The target is the ribosomal RNA small subunit methyltransferase G from Clostridia, an enzyme that methylates a guanine in 16S ribosomal RNA; the sequence used here may be one domain of it. The binder is a nanobody, a single antibody domain that reaches its target mainly through three loops, CDR1, CDR2 and CDR3. All the structures here are computed models, and every change in binding is a prediction, not a laboratory measurement.

Target sequence: MNFKEKIKNITENYGFNLNNSQIELFERYYEDLIETNKIHNLTTITEENDVIFKHFLDSILPVKLFKDNLKIIDIGCGAGFPSIPLKIINNTLNITAIDSVNKKIDFVSTEIKKLGISSGFDAIHTRIEDLAKNSTYREQFDYVISRALAKIRTNIEYSAPFLKQNGLIICYKGNNYLEELSESENALKGLNCKVIDIKEYYISEIDAKRYIIIIKKIGKTPNKYPRSGNKPRLSPL

Starting nanobody: QVQLQESGGGLVQPGGSLRLSCAASGSISNLIFVGWYRQPPGKQREWVATILRSGSLVYADSVKGRFAISRDNAKNTVYLQMNDLKPEDTAVYYCNAFKGSRNSWGQGTQVTVSS

A model of the two together, with the target as the first chain:
């Protein structure tokens, strides 16, 4: 079974009906990712089936949360997950993808042009803390999304400053989310955020549970956040 | 703030069973999750089992297949059925509830598994 047949069949099992254009984009993205990864070590997940399940499907499982035309920032986007798969599925999304690692942003910037999805999609090489203090980006987004960024308590401090009032943090998490939430009470209170839902997804082919933690900004983010000097990671709230 | 009160702890032989109950002062049906933690002697509190709002059940590996969490929304009560108890299950068991901002905790109930 070739890549196109695999991704079409796999995603149909999860309720997706990808058109031929979308399938072609995923195939090209896979090929470009693997080729560039030979040089730049963008991801440790390179086997075809694993990329389909652990990167592509994993990214798009919560797509029903993403209404048309949302303004989204992906913090710590890496090689473009979850933002590139989400954009392939819903081309109306307005995405800013950021990462502090230049080689990853170079790949994403080039890739979105190659795939023809760069309209409404920017990739920026920056630290989260720096961009969050820039008035062009601070408090401008409907959603902040992240995968494999940090524990939830740190993620909240990095995310809340980007959100409009009532905006959502969408955290892609695995099995440790409850432990991370038990550590997050100070961050939730200090950043004026509240968990409003937890969505659970099961990927049967790899026997994996995935969780989407949905956190709402319910009040103003104090200007001191996010703290500078890598403090959200080194001395979390 | 939801107030929680555990009961049903005690002394039991290895291989035995206990059922813990947790009565809540208010509605549990709208909470993000409800569940159980435990604190073994001299150790930090550790997660045991959780029921998400959706009804999904999640268990720590150390208790999977032996413990069963359930709830009765009409009675605002959470249960933990503990079967095939082992000495390492000895702990104070705490009920918890999460509304989205902070956890509410009960006072705890002692479970001791000893021959």
């Amino acid at each position: 079974m070739n890549f196109k047949e695999k991704i079409k069949n796999i995603t149909e099992n999860y309720g997706f009906n990808l058109n031929n254009s979308q399938i072609e984009l995923f195939e090209r993205y896979y090929e470009d990712l693997i080729e560039t990864n030979k040089i730049h070590n963008l991801t440790t997940i390179t086997e075809e089936n694993d990329v389909i399940f652990k990167h592509f499907l994993d990214s798009i499982l919560p797509v029903k949360l993403f209404k048309d035309n949302l303004k989204i920032i992906d913090i710590g986007c890496g090689a473009g997950f979850p933002s590139i798969p989400l954009k392939i599925i819903n081309n109306t999304l307005n995405i800013t993808a950021i990462d502090s690692v230049n080689k990853k942003i170079d790949f994403v910037s080039t890739e979105i042009k190659k795939l023809g999805i760069s309209s409404g999609f920017d990739a920026i090489h920056t630290r989260i803390e720096d961009l969050a203090k820039n008035s062009t980006y601070r408090e401008q987004f409907d959603y902040v999304i992240s995968r494999a960024l940090a524990k939830i308590r740190t993620n909240i401090e990095y995310s809340a400053p980007f959100l409009k009032q009532n905006g959502l943090i969408i955290c892609y998490k695995g099995n440790n989310y409850l432990e991370e939430l038990s550590e997050s009470e100070n961050a939730l209170k200090g950043l004026n955020c509240k968990v409003i839902d937890i969505k659970e997804y099961y990927i049967s082919e790899i026997d994996a549970k995935r969780y989407i933690i949905i956190i709402k900004k319910i009040g103003k983010t104090p200007n001191k956040y996010p703290r500078s000097g890598n403090k959200p990671r080194l001395s979390p709230l | 703030q939801v107030q929680l009160q555990e009961s049903g702890g005690g002394l039991v032989q290895p291989g035995g069973s206990l059922r813990l109950s947790c009565a809540a002062s208010g509605s549990i049906s709208n909470l993000i999750f409800v569940g159980w933690y435990r604190q073994p002697p001299g150790k930090q509190r550790e997660w045991v089992a959780t029921i998400l709002r959706s009804g999904s059940l999640v268990y720590a590996d150390s208790v999977k297949g032996r413990f069963a969490i359930s709830r009765d929304n009409a009675k605002n009560t959470v249960y933990l059925q503990m079967n095939d108890l082992k000495p390492e299950d000895t702990a104070v068991y705490y009920c918890n509830a999460f509304k989205g901002s902070r956890n509410s905790w009960g006072q705890g109930t002692q479970v001791t598994v000893s021959s």

Residues are numbered sequentially along each chain as shown, not by an antibody numbering scheme. The site on the target combines a helical stretch, from Y177 to K189, with neighboring strands that include C193 to E200, K209 and Y211. It offers greasy side chains (L178, L181, V195, I196, I198) bordered by charged ones: E185, D197 and E200 are acidic, while K189, K194 and K209 are basic. In the starting model, the nanobody's I32, F33, W47 and F98 cover much of the greasy part, G100 pairs with V195 backbone to backbone, and S56 hydrogen-bonds to E200. Each step below mutates the current lead, the best design so far.

What happens if CDR2 takes L57→F while CDR3 takes G100→R/R102→Q?

Result: the trio is predicted to destabilize the complex severely, so the starting design remains the current lead. Before the change, the binder's L57 only grazes target K209, G100 makes its backbone pairing with V195, and R102 lies against E185. Afterward the model finds no reliable placement for the nanobody, so there are no new contacts to compare. One likely factor is size, since arginine is far bulkier than the glycine it replaces beside the target's strand, but the three mutations are not separated.

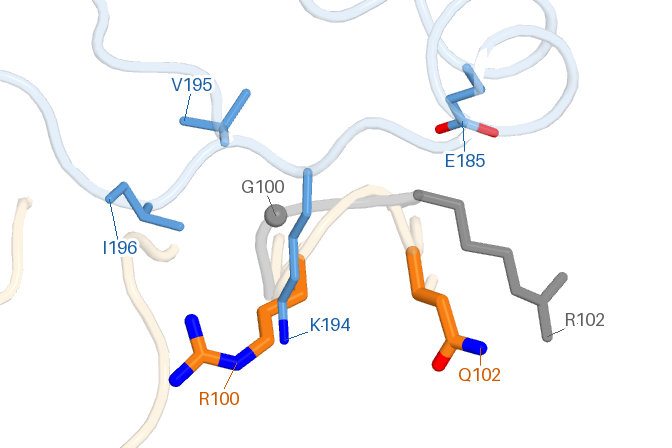
G100→R and R102→Q, with the variant laid onto the earlier design's pose; old side chains are gray, new ones orange, and target residues E185, K194, V195 and I196 blue. These views use one predicted model apiece and draw its polar contacts as dashes; only those that persist from model to model count as bonds in the text.

Can CDR2 carry L52→R/R53→Y, together with S101→V in CDR3?

Result: predicted binding is sharply reduced, and the current lead stays as it was. The binder's L52 had rested against target I198, while R53 and S101 made only light contact, R53 near I196 and D197, S101 near E185 and K194. The variant has no dependable modelled pose. Putting a charged arginine where leucine met a greasy isoleucine probably hurts, though the blame cannot be assigned to one mutation.

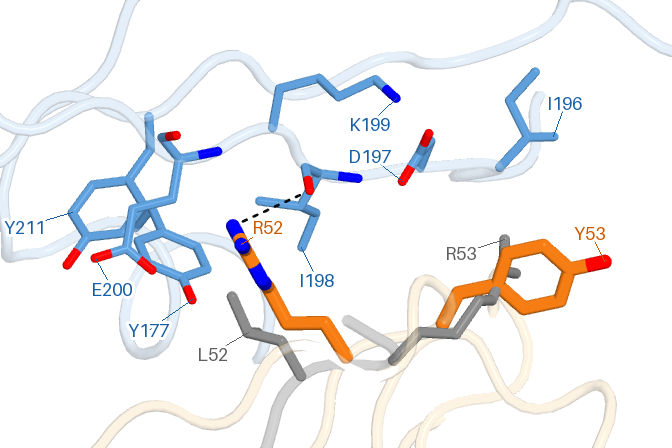
L52→R and R53→Y in CDR2, near target residues Y177, I196, D197, I198, K199, E200 and Y211.

What if two neighbors late in CDR3 change, R102→G/N103→F?

Result: the pair is predicted to stabilize the complex, a plain gain, and it becomes the current lead. The old R102 lay along target E185, and N103 hydrogen-bonded to that same glutamate. The new G102 keeps only slight contact there, while F103 settles against L181 and S182. Elsewhere, the binder's S54 gains a hydrogen bond to E200. A plausible reading is that a large aromatic ring suits the greasy surface at L181 better than polar asparagine does, with the share owed to G102 unknown.

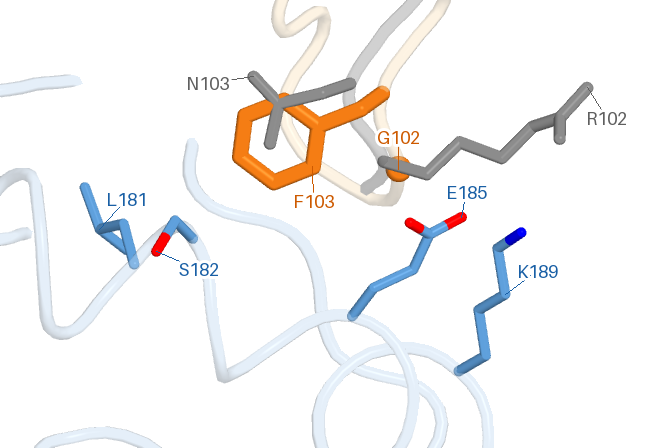
R102→G and N103→F in CDR3, beside target residues L181, S182, E185 and K189.

Does a wider ring help at the same place, in T50→Q/S54→Y/F103→W?

Result: this combination is strongly disfavored by the calculation and is dropped. Yet W103 still covers target L181 and S182 and adds E185, and Q50 still meets L178 as T50 did. Y54 trades the hydrogen bond that S54 made to E200 for one to D197, and the binder's R53 loses its salt bridge with D197. The contacts do not account for so large a fall, and the three mutations were not tried apart.

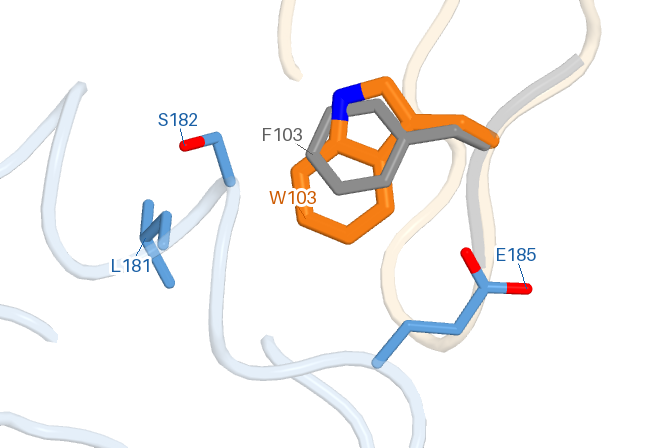
F103→W in CDR3, beside target residues L181, S182 and E185.

What follows from R53→P in CDR2 and F103→L in CDR3?

Result: predicted affinity falls steeply, and the current lead is kept. In that lead, the side chain of R53 hydrogen-bonds to the backbone of target I196 and forms a salt bridge with D197, while F103 lies on L181 and S182. The variant yields no trustworthy pose. Leucine is greasy but lacks phenylalanine's aromatic ring, and proline stiffens the loop; either could contribute, and this step cannot say which.

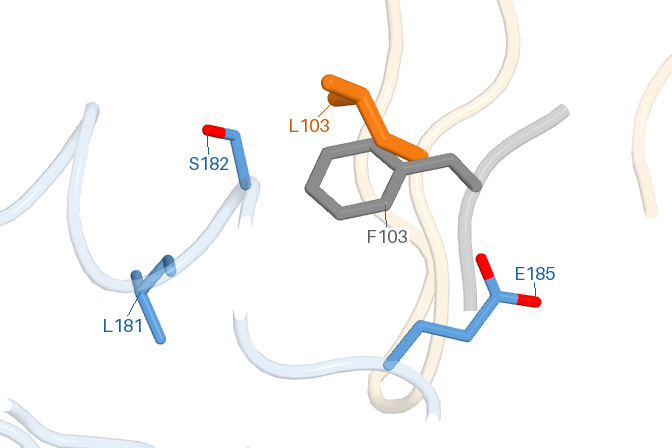
F103→L in CDR3, beside target residues L181, S182 and E185.

Would other greasy side chains serve, as in L52→V/F103→M?

Result: the pair is predicted to diminish binding by a large margin, so neither mutation is carried forward. M103 keeps S182 but loses target L181, and V52 makes slight contact with Y177 where L52 had lain against E200. The binder's F33 also loses I198, and W47 loses L178. Valine is smaller than leucine and methionine has no ring, so poorer coverage of the greasy surface is a reasonable inference for the pair as a whole.

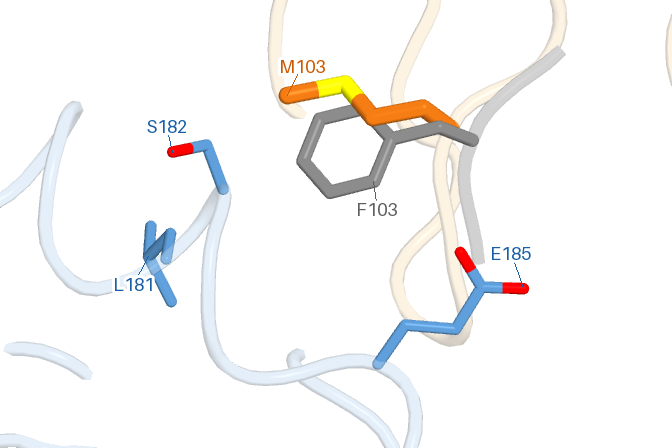
F103→M in CDR3, beside target residues L181, S182 and E185.

What does reversing a charge do, with K99→D in CDR3?

Result: this single mutation is predicted to boost binding, a plain improvement, and D99 joins the current lead. Old and new side chains alike make only slight contact with target K194 and V195. What differs is charge: lysine sits near another lysine, whereas aspartate brings the opposite sign. Easing that repulsion is the likeliest explanation.

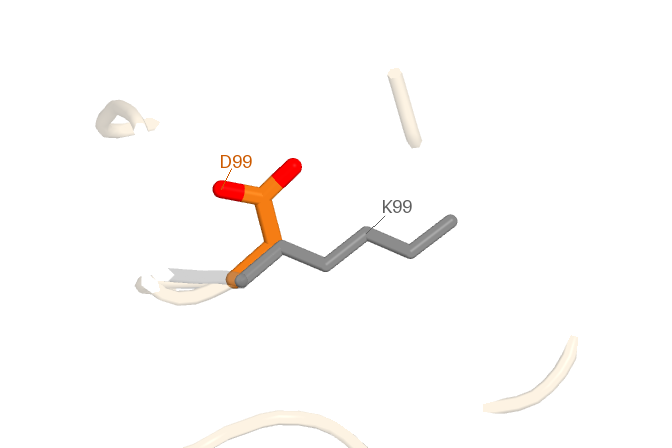
K99→D in CDR3, with no target residue close enough to be drawn.

How does the design respond to F33→L in CDR1, V58→E in CDR2 and S101→V in CDR3?

Result: together they are favored by the calculation, again a plain gain, and all three enter the current lead. The binder's E58 hydrogen-bonds to target Y177 and Y211 and lies against both, where V58 had touched L178; its cost is a position near E200, which has the same charge. V101 now rests on K189 and K194, while L33 keeps L178 but gives up L181 and I198. The new polar partners for E58 may outweigh the losses, but the credit belongs to the trio.

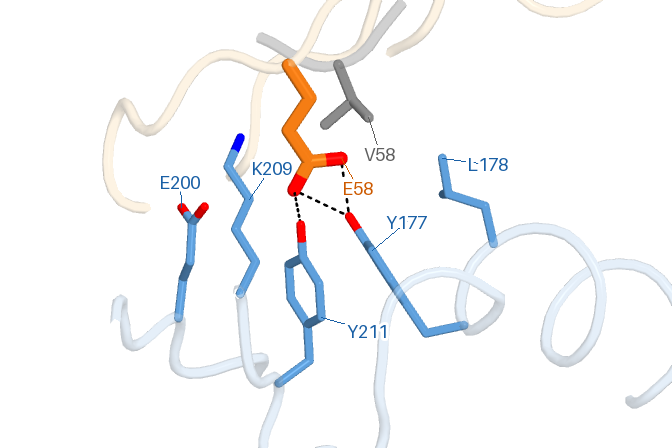
V58→E in CDR2, beside target residues Y177, L178, E200, K209 and Y211.

Can the lead accept S56→R in CDR2 with F98→I in CDR3?

Result: the calculation says no, by a wide margin, with the pair predicted to destabilize the complex. S56 had hydrogen-bonded to target E200. R56 lies along E200 but also comes close to K209, whose charge matches its own. I98 retains F98's contacts with L181 and V195, yet the binder's L33 loses L178 and E58 loses its hydrogen bond to Y177. Repulsion between R56 and K209 may be part of the cause, though the pair is not resolved.

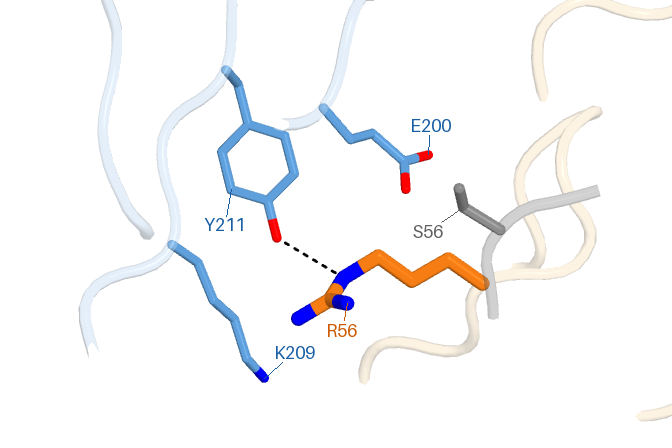
S56→R in CDR2, beside target residues E200, K209 and Y211.

What about two CDR3 positions at once, F98→V/G100→D?

Result: predicted affinity drops heavily, and the current lead is unchanged. V98 makes only slight contact with target V195 and no longer reaches L181, as F98 did. At position 100 the backbone pairing with V195 gives way to a backbone hydrogen bond to K194. Contacts from the binder's L33 to L178 and from E58 to Y177 also disappear. Valine's smaller size probably explains the lost cover at 98, but the two mutations' effects are entangled.

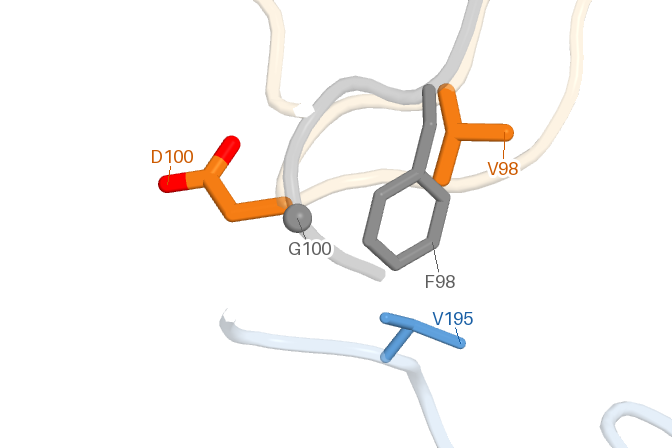
F98→V and G100→D in CDR3, with the old binder laid onto the new pose and target residue V195 drawn.

Is there room to extend a side chain with V101→I?

Result: predicted binding is essentially unchanged, so V101 stays. Isoleucine rests on target K189 and K194 just as valine does. Small shifts elsewhere, such as a regained hydrogen bond from the binder's S54 to E200, bring no clear benefit. The two side chains are similar in shape and equally greasy, which fits the tie.

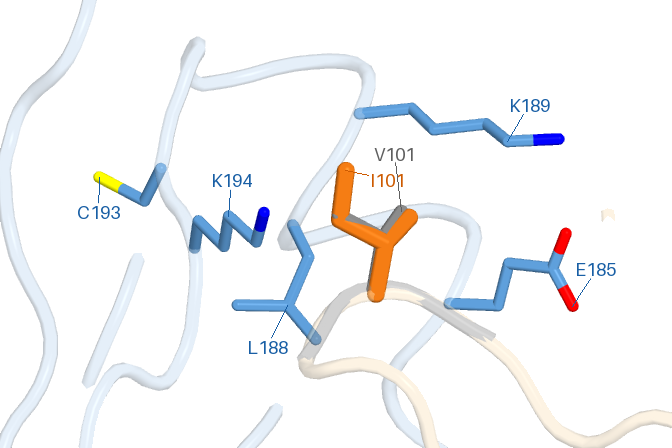
V101→I in CDR3, beside target residues E185, L188, K189, C193 and K194.

How much does CDR2 care about L57→P?

Result: very little; the mutation is predicted to leave affinity about where it was, and L57 is retained. Both side chains only graze target K209. The binder's T50 regains L178 and L52 regains I198, without a clear gain. A side chain with so little contact probably has little to lose.

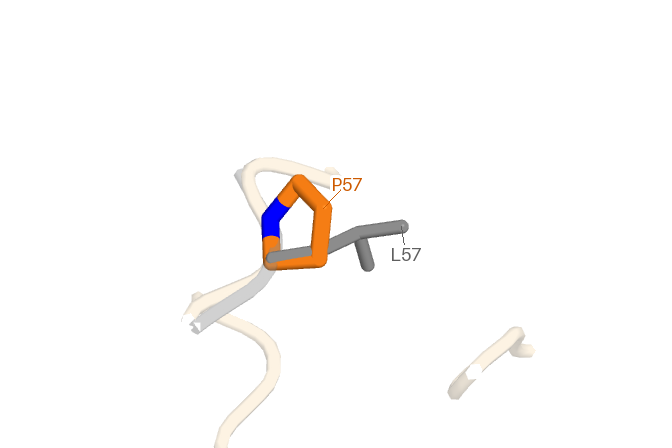
L57→P in CDR2, with no target residue close enough to be drawn.

What if CDR2 takes R53→E while CDR3 takes D99→N/G100→S?

Result: the trio is predicted to diminish binding, a plain loss, and is set aside. E53 replaces an arginine that hydrogen-bonds to the backbone of target I196 and pairs with D197, and it now faces D197 with the same charge. N99 loses its light touch on K194. S100 keeps the backbone pairing with V195 and also meets K194, while the binder's I32 loses V195. Repulsion at position 53 is a sensible suspect, but not a proven one.

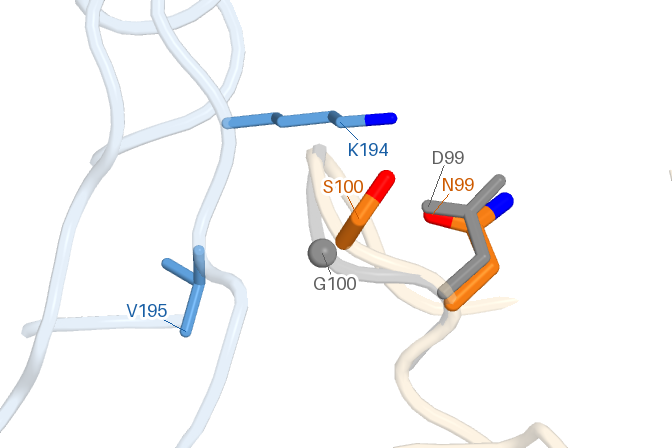
D99→N and G100→S in CDR3, beside target residues K194 and V195.

What does R53→H do by itself?

Result: predicted binding is unchanged within the doubt of the calculation, and R53 remains. This is notable because H53 has no lasting contact with the target: both the hydrogen bond to I196's backbone and the salt bridge with D197 are gone. The simplest inference is that these contacts add little to the predicted affinity.

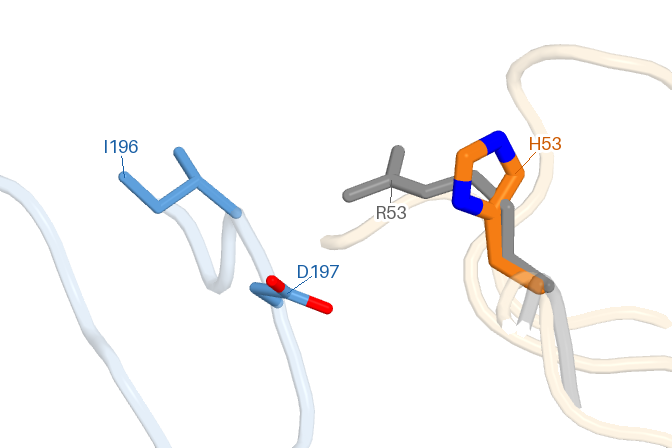
R53→H in CDR2, beside target residues I196 and D197.

Does a longer acid improve on the present one, in D99→E?

Result: the calculation favors neither, and D99 is kept. E99 makes light contact with target K194 and V195, much as D99 does with K194, and the binder's L52 gains contact with E200. Both acids carry the same negative charge, which probably matters more here than the difference in length.

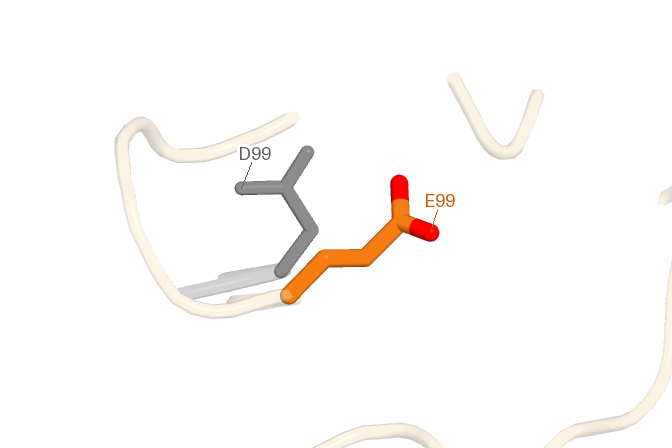
D99→E in CDR3, with no target residue close enough to be drawn.

Can two adjacent CDR2 residues be simplified with S56→P/L57→A?

Result: the pair is predicted neither to stabilize nor to destabilize the complex noticeably, so the current lead stands. P56 loses the hydrogen bond to target E200 but still lies against that residue, and A57 gives up a faint contact with K209. The binder's T50 and L52 pick up L178 and I198, while E58 no longer lies against Y177. These small exchanges may simply cancel.

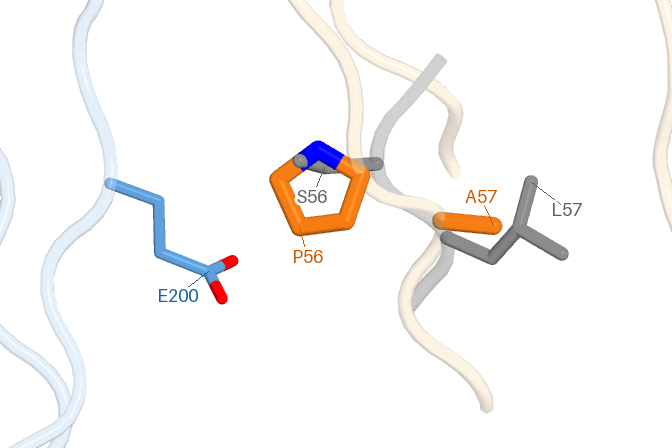
S56→P and L57→A in CDR2, beside target residue E200.

Do close relatives work in the greasy core, with I32→L in CDR1 and F98→Y in CDR3?

Result: predicted affinity neither rises nor falls appreciably, and the original residues stay. L32 still covers target V195 and I196 but loses I198, while Y98 keeps both L181 and V195. Leucine is as greasy as isoleucine, and tyrosine retains the aromatic ring, so a near tie is unsurprising.

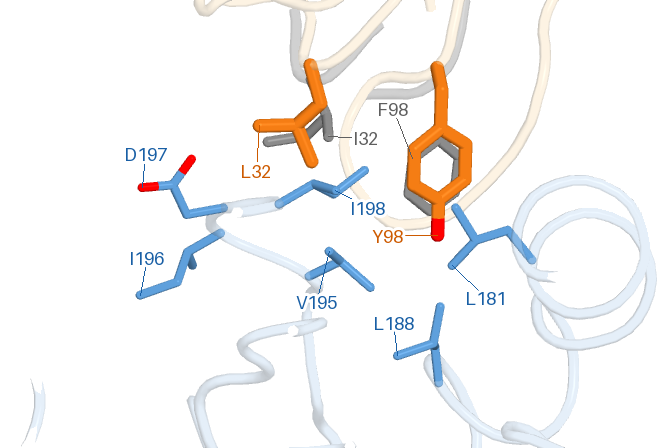
I32→L in CDR1 and F98→Y in CDR3, beside target residues L181, L188, V195, I196, D197 and I198.

The best design overall is therefore the lead set by the step that brought in L33, E58 and V101. It differs from the starting nanobody by F33→L/V58→E/K99→D/S101→V/R102→G/N103→F, and its predicted binding is far better than the start's.

Final design: QVQLQESGGGLVQPGGSLRLSCAASGSISNLILVGWYRQPPGKQREWVATILRSGSLEYADSVKGRFAISRDNAKNTVYLQMNDLKPEDTAVYYCNAFDGVGFSWGQGTQVTVSS

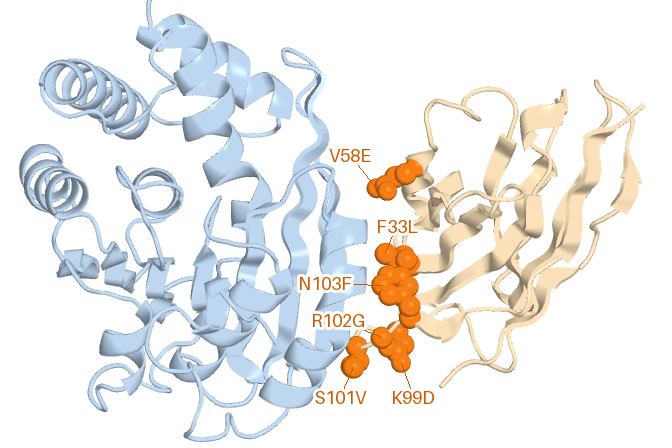
The whole final complex, with the target pale blue, the binder pale orange, and the side chains that differ from the start shown as orange spheres.

What does this target want from a binder? The predictions favor a greasy center with charges matched around it. In the final model, I32, L33 and W47 cover V195, I196, I198 and L178, and F98 bridges L181 and V195. Position 32 accepts leucine and position 98 accepts tyrosine when the two change together; isoleucine or valine at 98 appears only in losing pairs, so an aromatic ring is the safer choice there. Position 103 favors phenylalanine over the original asparagine, though it arrived alongside G102. Tryptophan, leucine and methionine there all came with other mutations in designs that fell sharply, so each remains doubtful rather than excluded.

Around that center, an acid at position 99 suits the nearby K194, and aspartate and glutamate score alike in the predictions. Glutamate at 58 can engage Y177 and Y211, although its benefit was never separated from its partners'. At 101, valine and isoleucine are interchangeable beside K189 and K194. Glycine at 100 is the cautious choice: it pairs with V195's backbone, and every replacement came in a losing group. Positions 53, 56 and 57 are more forgiving: histidine at 53 and proline at 57 are neutral alone, as is the proline and alanine pair at 56 and 57. Even there, it seems wise to avoid matching the target's charges, as with glutamate at 53 near D197 or arginine at 56 near K209, though both were tested only in company.